# A minibinder against a Streptomyces anti-sigma factor antagonist

A serine at the start of a helix marks the site studied here on an anti-sigma factor antagonist from Streptomyces. Beside it lies a largely nonpolar patch with arginines on its rim. Every structure and every shift in binding described here comes from a computer model's assessment of predicted interfaces, and none is measured.

Target sequence: MDVTAGRGRCGVGVEAGEVTWVRVRGEMDPVGARTLRRALLEALERPGTREVAVDLRELVFCDSAGLNALLVARLVAVAGGRVLRLVAPGRQVTRLLEITGADCVFTVGDR

Starting binder, 70 residues: MTKEEFKELVMYVLNGQKEKLRKIYSEEDYQQLERYLESLIKNVEFMDEEEREVSGYLVKTILQYVIDNN

Co-folded model of the target and the binder:
């Protein structure tokens, strides 16, 4: 079941499993970033999940709140021995990762 | 780092290094970087210490890039 932020232009969906997929779409805003952070932390704490894959294909815009959610999730993943992977960031998000240097700390792929 | 230290760091890069950043980055990239740094200031009241540490690391990396390219 997808959890839409309601008031924001950002949607976050979760498909739990050994690899839990967190799908993000639209334009990140403060409400969406809090929803994303919650979804990521819950996924990383789920007993049956060994990897969290964050599908960014449909995320058109990400600001510092969204990037911060991803960075905090990375810290939690490392501490818990879990894998966090970013998948298919679009142009704006890729550029944000590059200009901030965050691309050096995340595992980023196409799938 | 404390909220005050974080704000000082971000403002140093955002305002204190503005002309250098404009020389290093394309206008499009500079505007995206400016928005990122401004959003850090906007969001600081909602960040805990861990969030300030991870974002602070990135801001310090940006500052080092400015130093390396000037």
């Amino acid at each position: 079941m997808d959890v839409t932020a309601g008031r924001g232009r950002c949607g976050v969906g979760v498909e739990a499993g050994e690899v839990t997929w967190v799908r993000v779409r639209g334009e990140m805003d403060p409400v969406g970033a809090r929803t994303l952070r919650r979804a990521l932390l819950e996924a990383l704490e789920r007993p049956g999940t060994r990897e969290v894959a964050v599908d960014l294909r449909e995320l058109v815009f990400c600001d510092s709140a969204g990037l911060n959610a991803l960075l905090v999730a990375r810290l939690v993943a490392v501490a818990g021995g879990r894998v966090l992977r970013l998948v298919a960031p679009g142009r704006q998000v890729t550029r944000l990762l590059e200009i901030t240097g965050a691309d050096c700390v995340f595992t980023v792929g196409d799938r | 780092m404390t909220k005050e230290e974080f704000k000082e760091l971000v403002m140093y890069v955002l305002n204190g290094q503005k002309e250098k950043l404009r020389k290093i980055y394309s206008e499009e990239d500079y505007q995206q970087l400016e928005r990122y740094l401004e959003s850090l200031i906007k969001n600081v009241e909602f960040m805990d210490e861990e969030e300030r540490e991870v974002s602070g690391y990135l801001v310090k990396t940006i500052l080092q890039y400015v130093i390396d390219n000037n």

The binder's helix 2 runs past target S64, L96 and I99, while its helix 3 covers target L67, L71 and L75. Changes always refer to binder residues. Each mutant is compared with the parent sequence, meaning the best design up to that point.

## The charged rim and helix 3

E28L+D48F replaces two acidic residues: E28 in helix 2, which forms salt bridges with target R91 and R95, and D48 in a loop, which pairs with target R37. According to the prediction, this mutant binds far worse than the parent sequence. It has no reliable pose, plausibly because nonpolar side chains cannot balance the arginines at either end of the site.

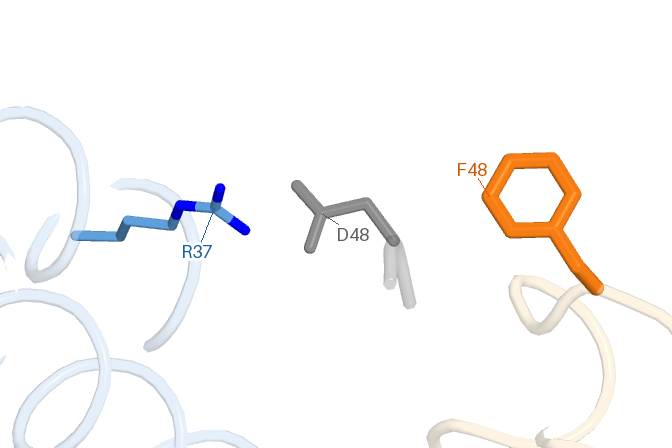
D48F overlaid on the parent pose near target R37, with the old side chain gray, the new one orange and target residues blue. These views use one predicted model apiece and draw its polar contacts as dashes; the discussion ignores those that don't recur across predictions.

S55Q+L58F enlarges two residues of helix 3. S55 grazes target N68, and L58 rests against target L67, L71, T100 and A102. In terms of binding, the pair presumably makes the binder much inferior to the parent sequence. The model cannot place it with confidence. A rigid ring may overfill the space that leucine occupies, although glutamine could also contribute.

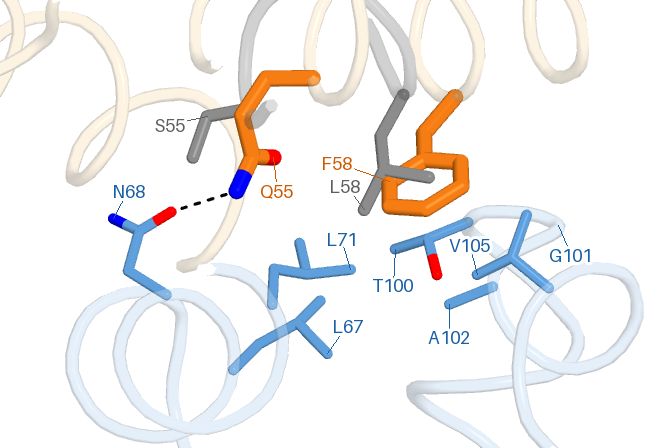
L58F and S55Q with target L67, N68, L71, T100 and A102.

E51W+S55L changes the same serine along with E51, which lies against target R37 and N68 and forms a salt bridge with the arginine. Once these changes are introduced, the predicted interaction weakens sharply. No dependable pose emerges, perhaps because bulky nonpolar groups now face polar residues and a charge pair is gone.

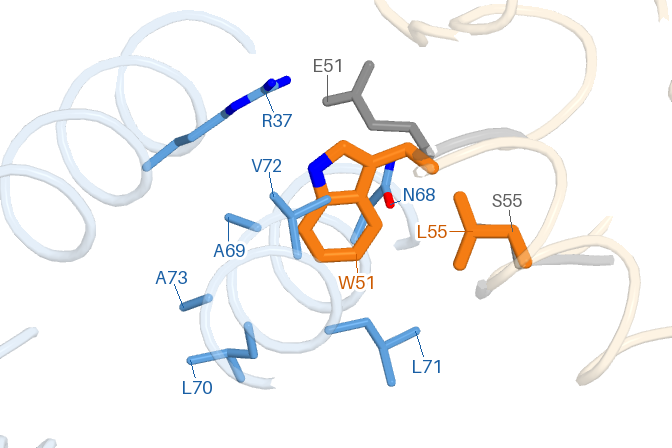
E51W and S55L overlaid on the parent pose near target R37, N68, L71 and V72.

## The periphery and the charge pairs

F46M+Y65F alters one residue in helix 2 and one in helix 3, neither in steady contact with the target. The resulting complex is likely tighter than with the parent sequence. M46 brushes target R34 and F65 still has no lasting contact, so the contacts explain little. Both changes are carried forward.

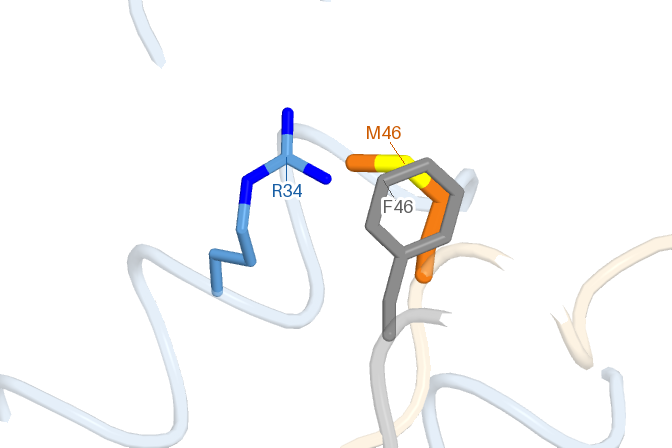
F46M beside target R34.

E28N+L33V affects helix 2, where E28 now pairs with target R91 alone and L33 lightly touches target I99. Predicted binding drops steeply, and no pose is trustworthy. Asparagine removes the charge, while β-branched valine is shorter than leucine and less suited to a helix. Either could be responsible.

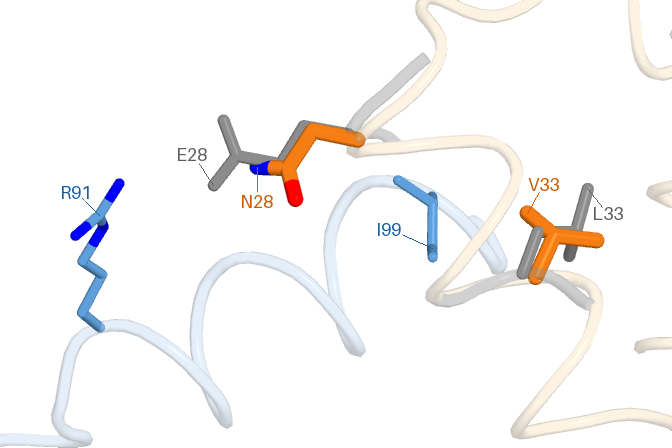
E28N and L33V with target R91 and I99.

D29K+S55T changes D29, which forms a salt bridge with target R95 and leans on target I99, and S55, which in this parent hydrogen-bonds to target N68. The prediction has this mutant binding far worse than the parent sequence. Its placement is uncertain. Lysine would be expected to repel R95, though the effect of threonine cannot be separated out.

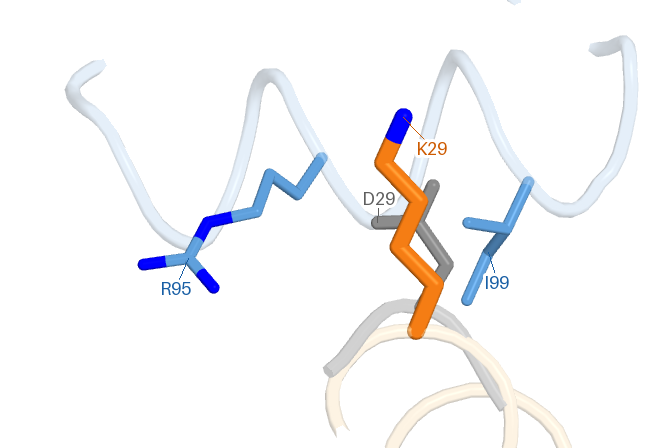
D29K with target R95 and I99.

E28D+E51R shortens the partner of target R91 and reverses the charge of E51, a partner of target R37. The pair presumably leaves the binder much inferior to the parent sequence at binding. There is no reliable pose. Arginine facing arginine is the obvious suspect, but aspartate may also fall short of R91.

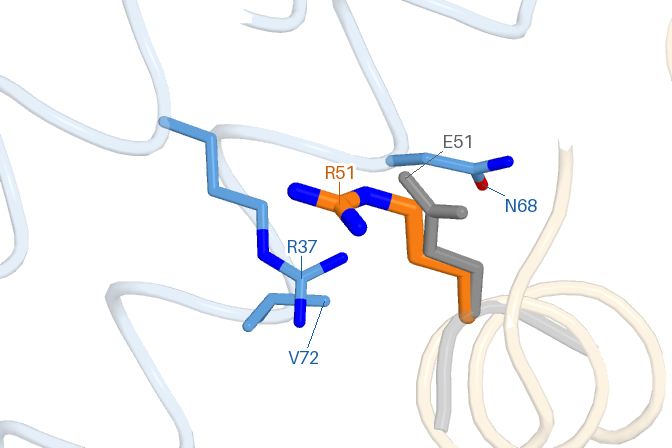
E51R overlaid on the parent pose near target R37, N68 and V72.

## The centre of the interface

Y36K+N43V changes Y36, whose ring lies against target S64, L67, L96 and T100, and N43, which hydrogen-bonds to target S64. With both introduced, the modelled interaction weakens greatly. No convincing arrangement is found. Burying a charge among leucines is probably costly, and valine cannot replace the amide's hydrogen bond.

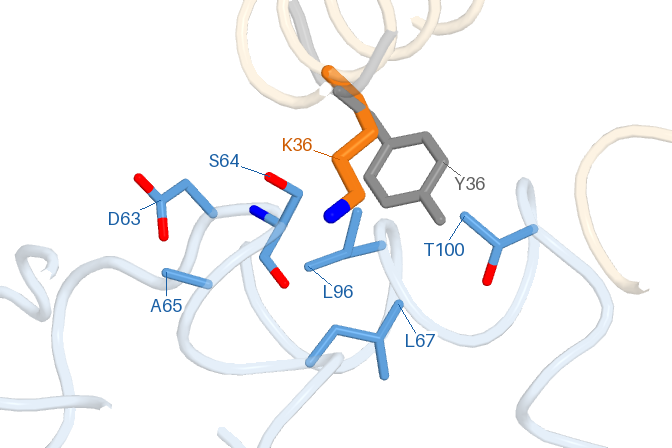
Y36K overlaid on the parent pose near target S64, L67, L96 and T100.

Y36F removes only the hydroxyl from that same ring. The complex is likely looser than with the parent sequence. F36 touches the same target residues. Elsewhere, binder Q32 gains packing against target Q92, and binder E50 loses a salt bridge with target R37. The hydroxyl appears useful, but the local contacts do not show why.

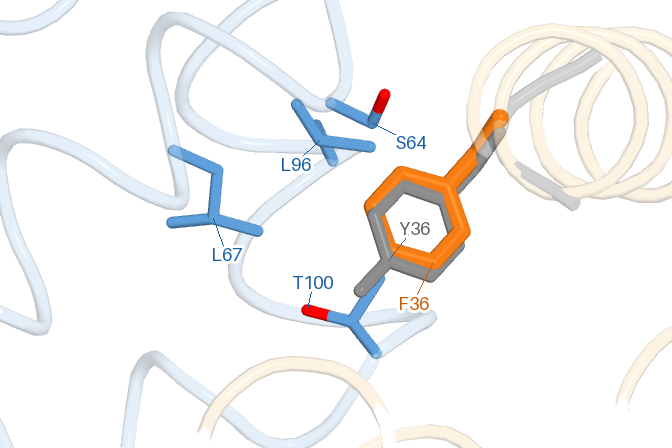
Y36F among target S64, L67, L96 and T100.

Y36F+L58D combines that change with one at L58, which here contacts target L67, L71 and A102. Computed binding falls far below that of the parent sequence, and the pose is unresolved. Since Y36F alone keeps its pose, the added damage probably comes from placing a carboxylate against nonpolar residues.

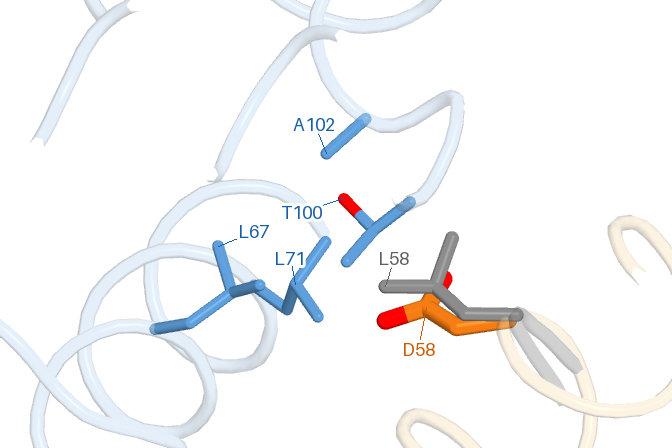
L58D overlaid on the parent pose near target L67, L71, T100 and A102.

Y36M+L40F replaces the central tyrosine and L40, one turn along helix 2, which also rests on target S64. According to the prediction, the mutant binds much more weakly than the parent sequence. The model settles on no pose. Methionine may miss the ring's broad packing surface, and phenylalanine may crowd the serine.

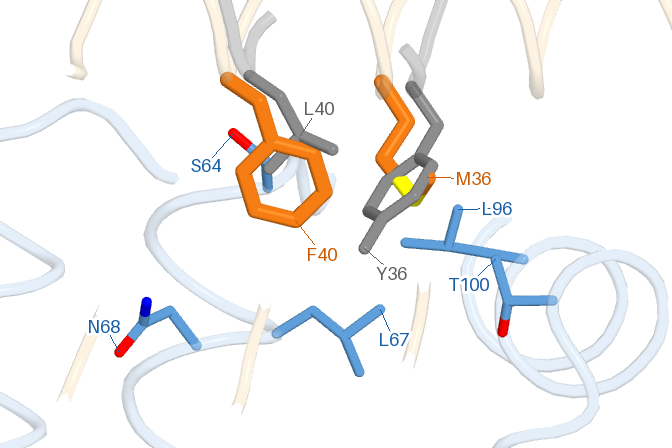
Y36M and L40F with target S64, L67, N68, L96 and T100.

I62A trims a helix 3 residue that sits against target T100. For binding, this presumably makes the binder far inferior to the parent sequence. This single change leaves no credible pose, suggesting that isoleucine supplies needed nonpolar bulk, either against the target or between the binder's helices.

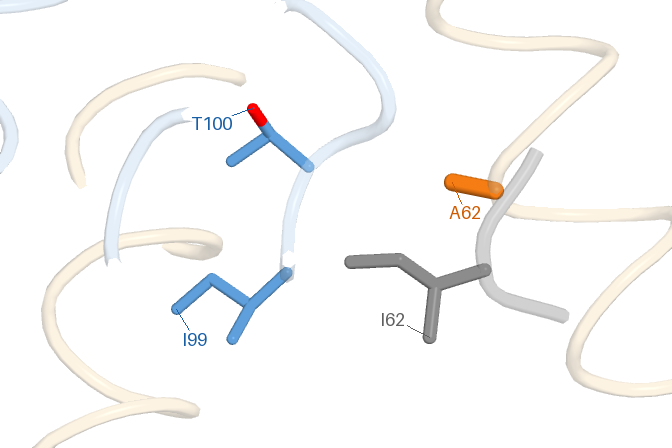
I62A beside target I99 and T100.

S39H+E51I changes S39, which hydrogen-bonds to the side chain and backbone of target S64, and E51, which pairs with target R37. Once they are introduced, the predicted interaction weakens. The binder adopts a different pose, with H39 grazing target G101 and I51 against target I99. The original polar contacts may therefore help fix its orientation.

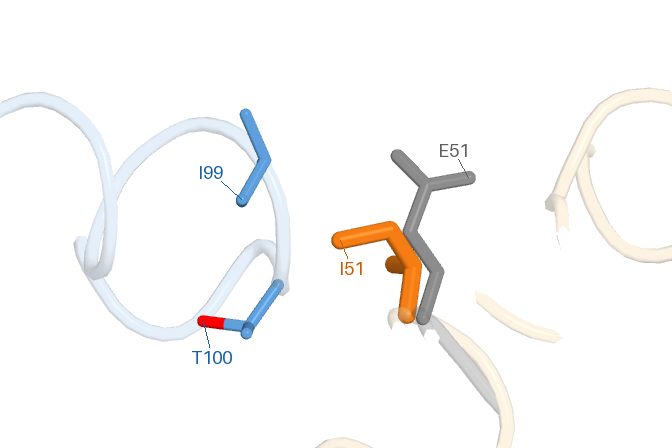
E51I near target I99 and T100, with the parent binder overlaid on the mutant's pose.

Y36L puts a branched aliphatic side chain in place of the ring that contacts target S64, L67, L96 and T100. This complex is likely far looser than with the parent sequence, and its geometry is uncertain. Together with the milder result for Y36F, this suggests that a flat aromatic shape matters beyond hydrophobicity.

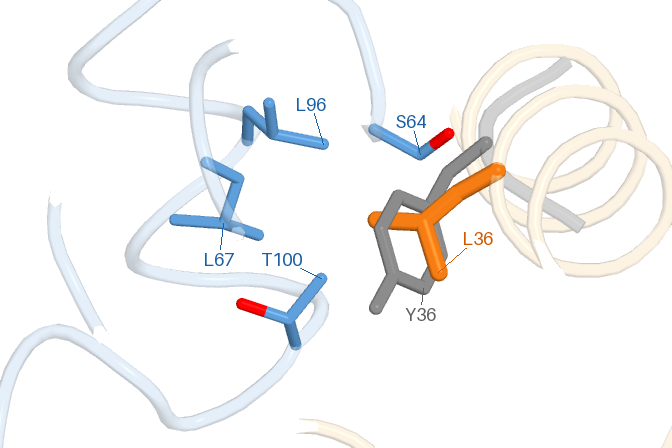
Y36L among target S64, L67, L96 and T100.

## The two flanks

E50V changes a helix 3 glutamate that forms a salt bridge with target R37 and lies against target V72 and L75. Predicted binding rises, and the change joins the parent sequence. V50 only skims L75, so new packing hardly explains the gain. Removing a charge from beside nonpolar residues may help, particularly as binder D48 and E51 remain available to R37.

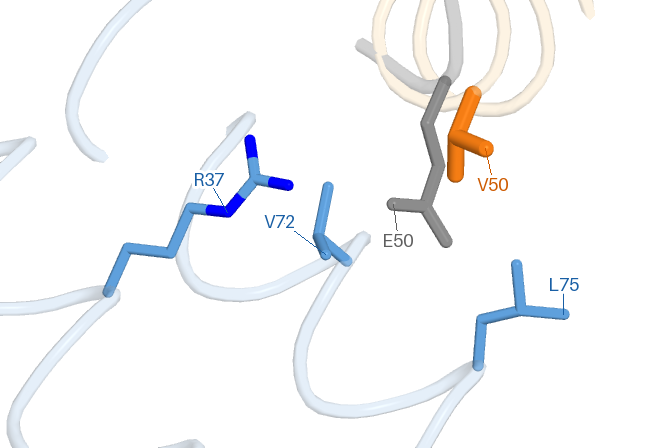
E50V with target R37, V72 and L75.

Q32R+V50T changes that valine and Q32, which hydrogen-bonds to the backbone of target Q92 and contacts target L96 and I99. The mutant is predicted to bind far worse than the parent sequence. R32 hydrogen-bonds to Q92 and lies on I99, but comes close to the like charge of target R95. T50 lightly touches target V72 and L75, and binder R35 loses contact with target F61. Repulsion is a plausible cause, though it is not isolated.

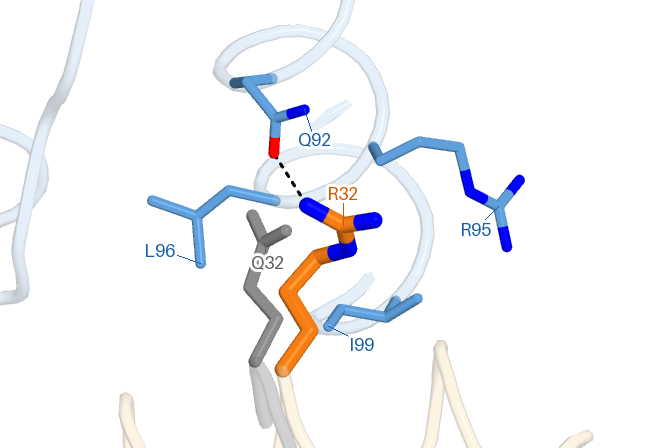
Q32R with target Q92, R95, L96 and I99.

V50R+S55I enlarges two residues that here only brush the target, at L75 and N68 respectively. In binding terms, this presumably makes the binder much inferior to the parent sequence. No firm pose is obtained. Arginine brings positive charge toward target R37, while isoleucine may crowd N68.

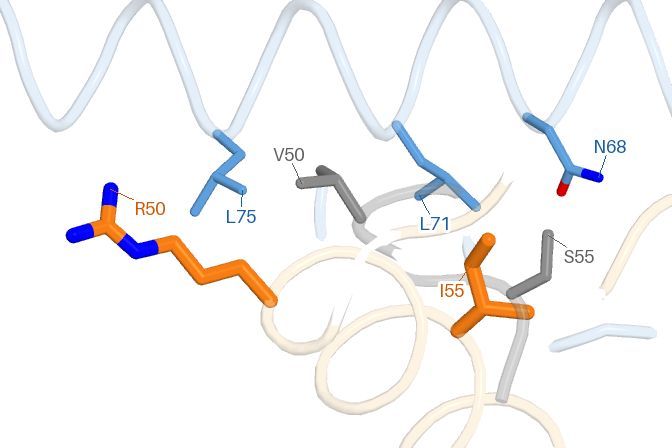
S55I and V50R with target N68, L71 and L75.

F6L+Q32N changes F6 in helix 1, which has no steady target contact, and shortens the amide that meets target Q92, L96 and I99. With this pair introduced, the predicted interaction strengthens, and both changes are kept. L6 makes no steady contact either. N32 retains its predecessor's contacts and adds packing and a further hydrogen bond with Q92. Binder E28 regains its salt bridge with target R91, binder L33 and S39 settle against target I99 and D63, and binder E51 loses packing on target R37. The shorter amide may seat helix 2 better, but L6 could share the credit.

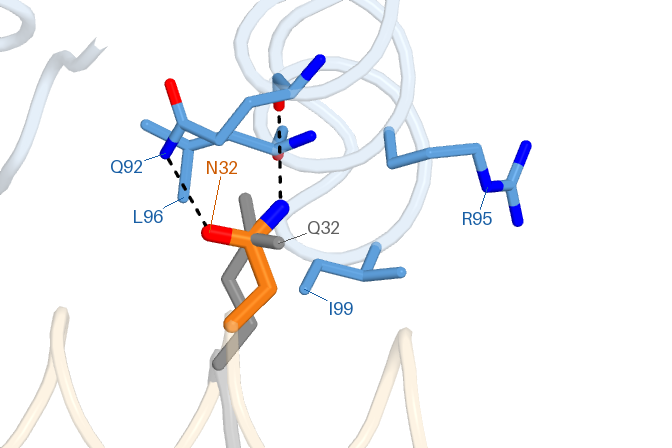
Q32N with target Q92, R95, L96 and I99.

## The complete interface

The best design carries F6L+Q32N+F46M+E50V+Y65F. It is predicted to bind far better than the starting binder, and its interface is modelled with confidence.

Final binder: MTKEELKELVMYVLNGQKEKLRKIYSEEDYQNLERYLESLIKNVEMMDEVEREVSGYLVKTILQFVIDNN

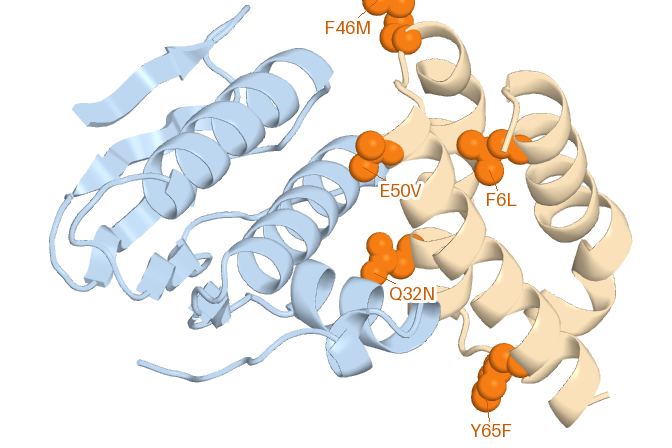
The final complex, with the target pale blue, the binder pale orange and the side chains that differ from the start as orange spheres.

The predictions favor a nonpolar centre built on an aromatic ring, preferably tyrosine, at binder position 36 against target S64, L67, L96 and T100. They also favor keeping isoleucine at 62 against target T100 and leucine at 58 against target L67, L71 and A102. Binder V54 extends this surface to target L75.

Around that centre, the favored design uses compact polar side chains: S39 for target S64, S55 for target N68 and N32 for target Q92. Acidic residues at binder positions 28, 29, 48 and 51 meet target R91, R95 and R37. Support for these positions comes from paired changes and is less certain. Not every salt bridge helps, since valine is preferred to glutamate at binder position 50.

The predictions argue against positive charge near the target's arginines, any charge in the nonpolar centre, loss of the ring at binder position 36 or of bulk at 62, and probably larger side chains facing target S64 and N68.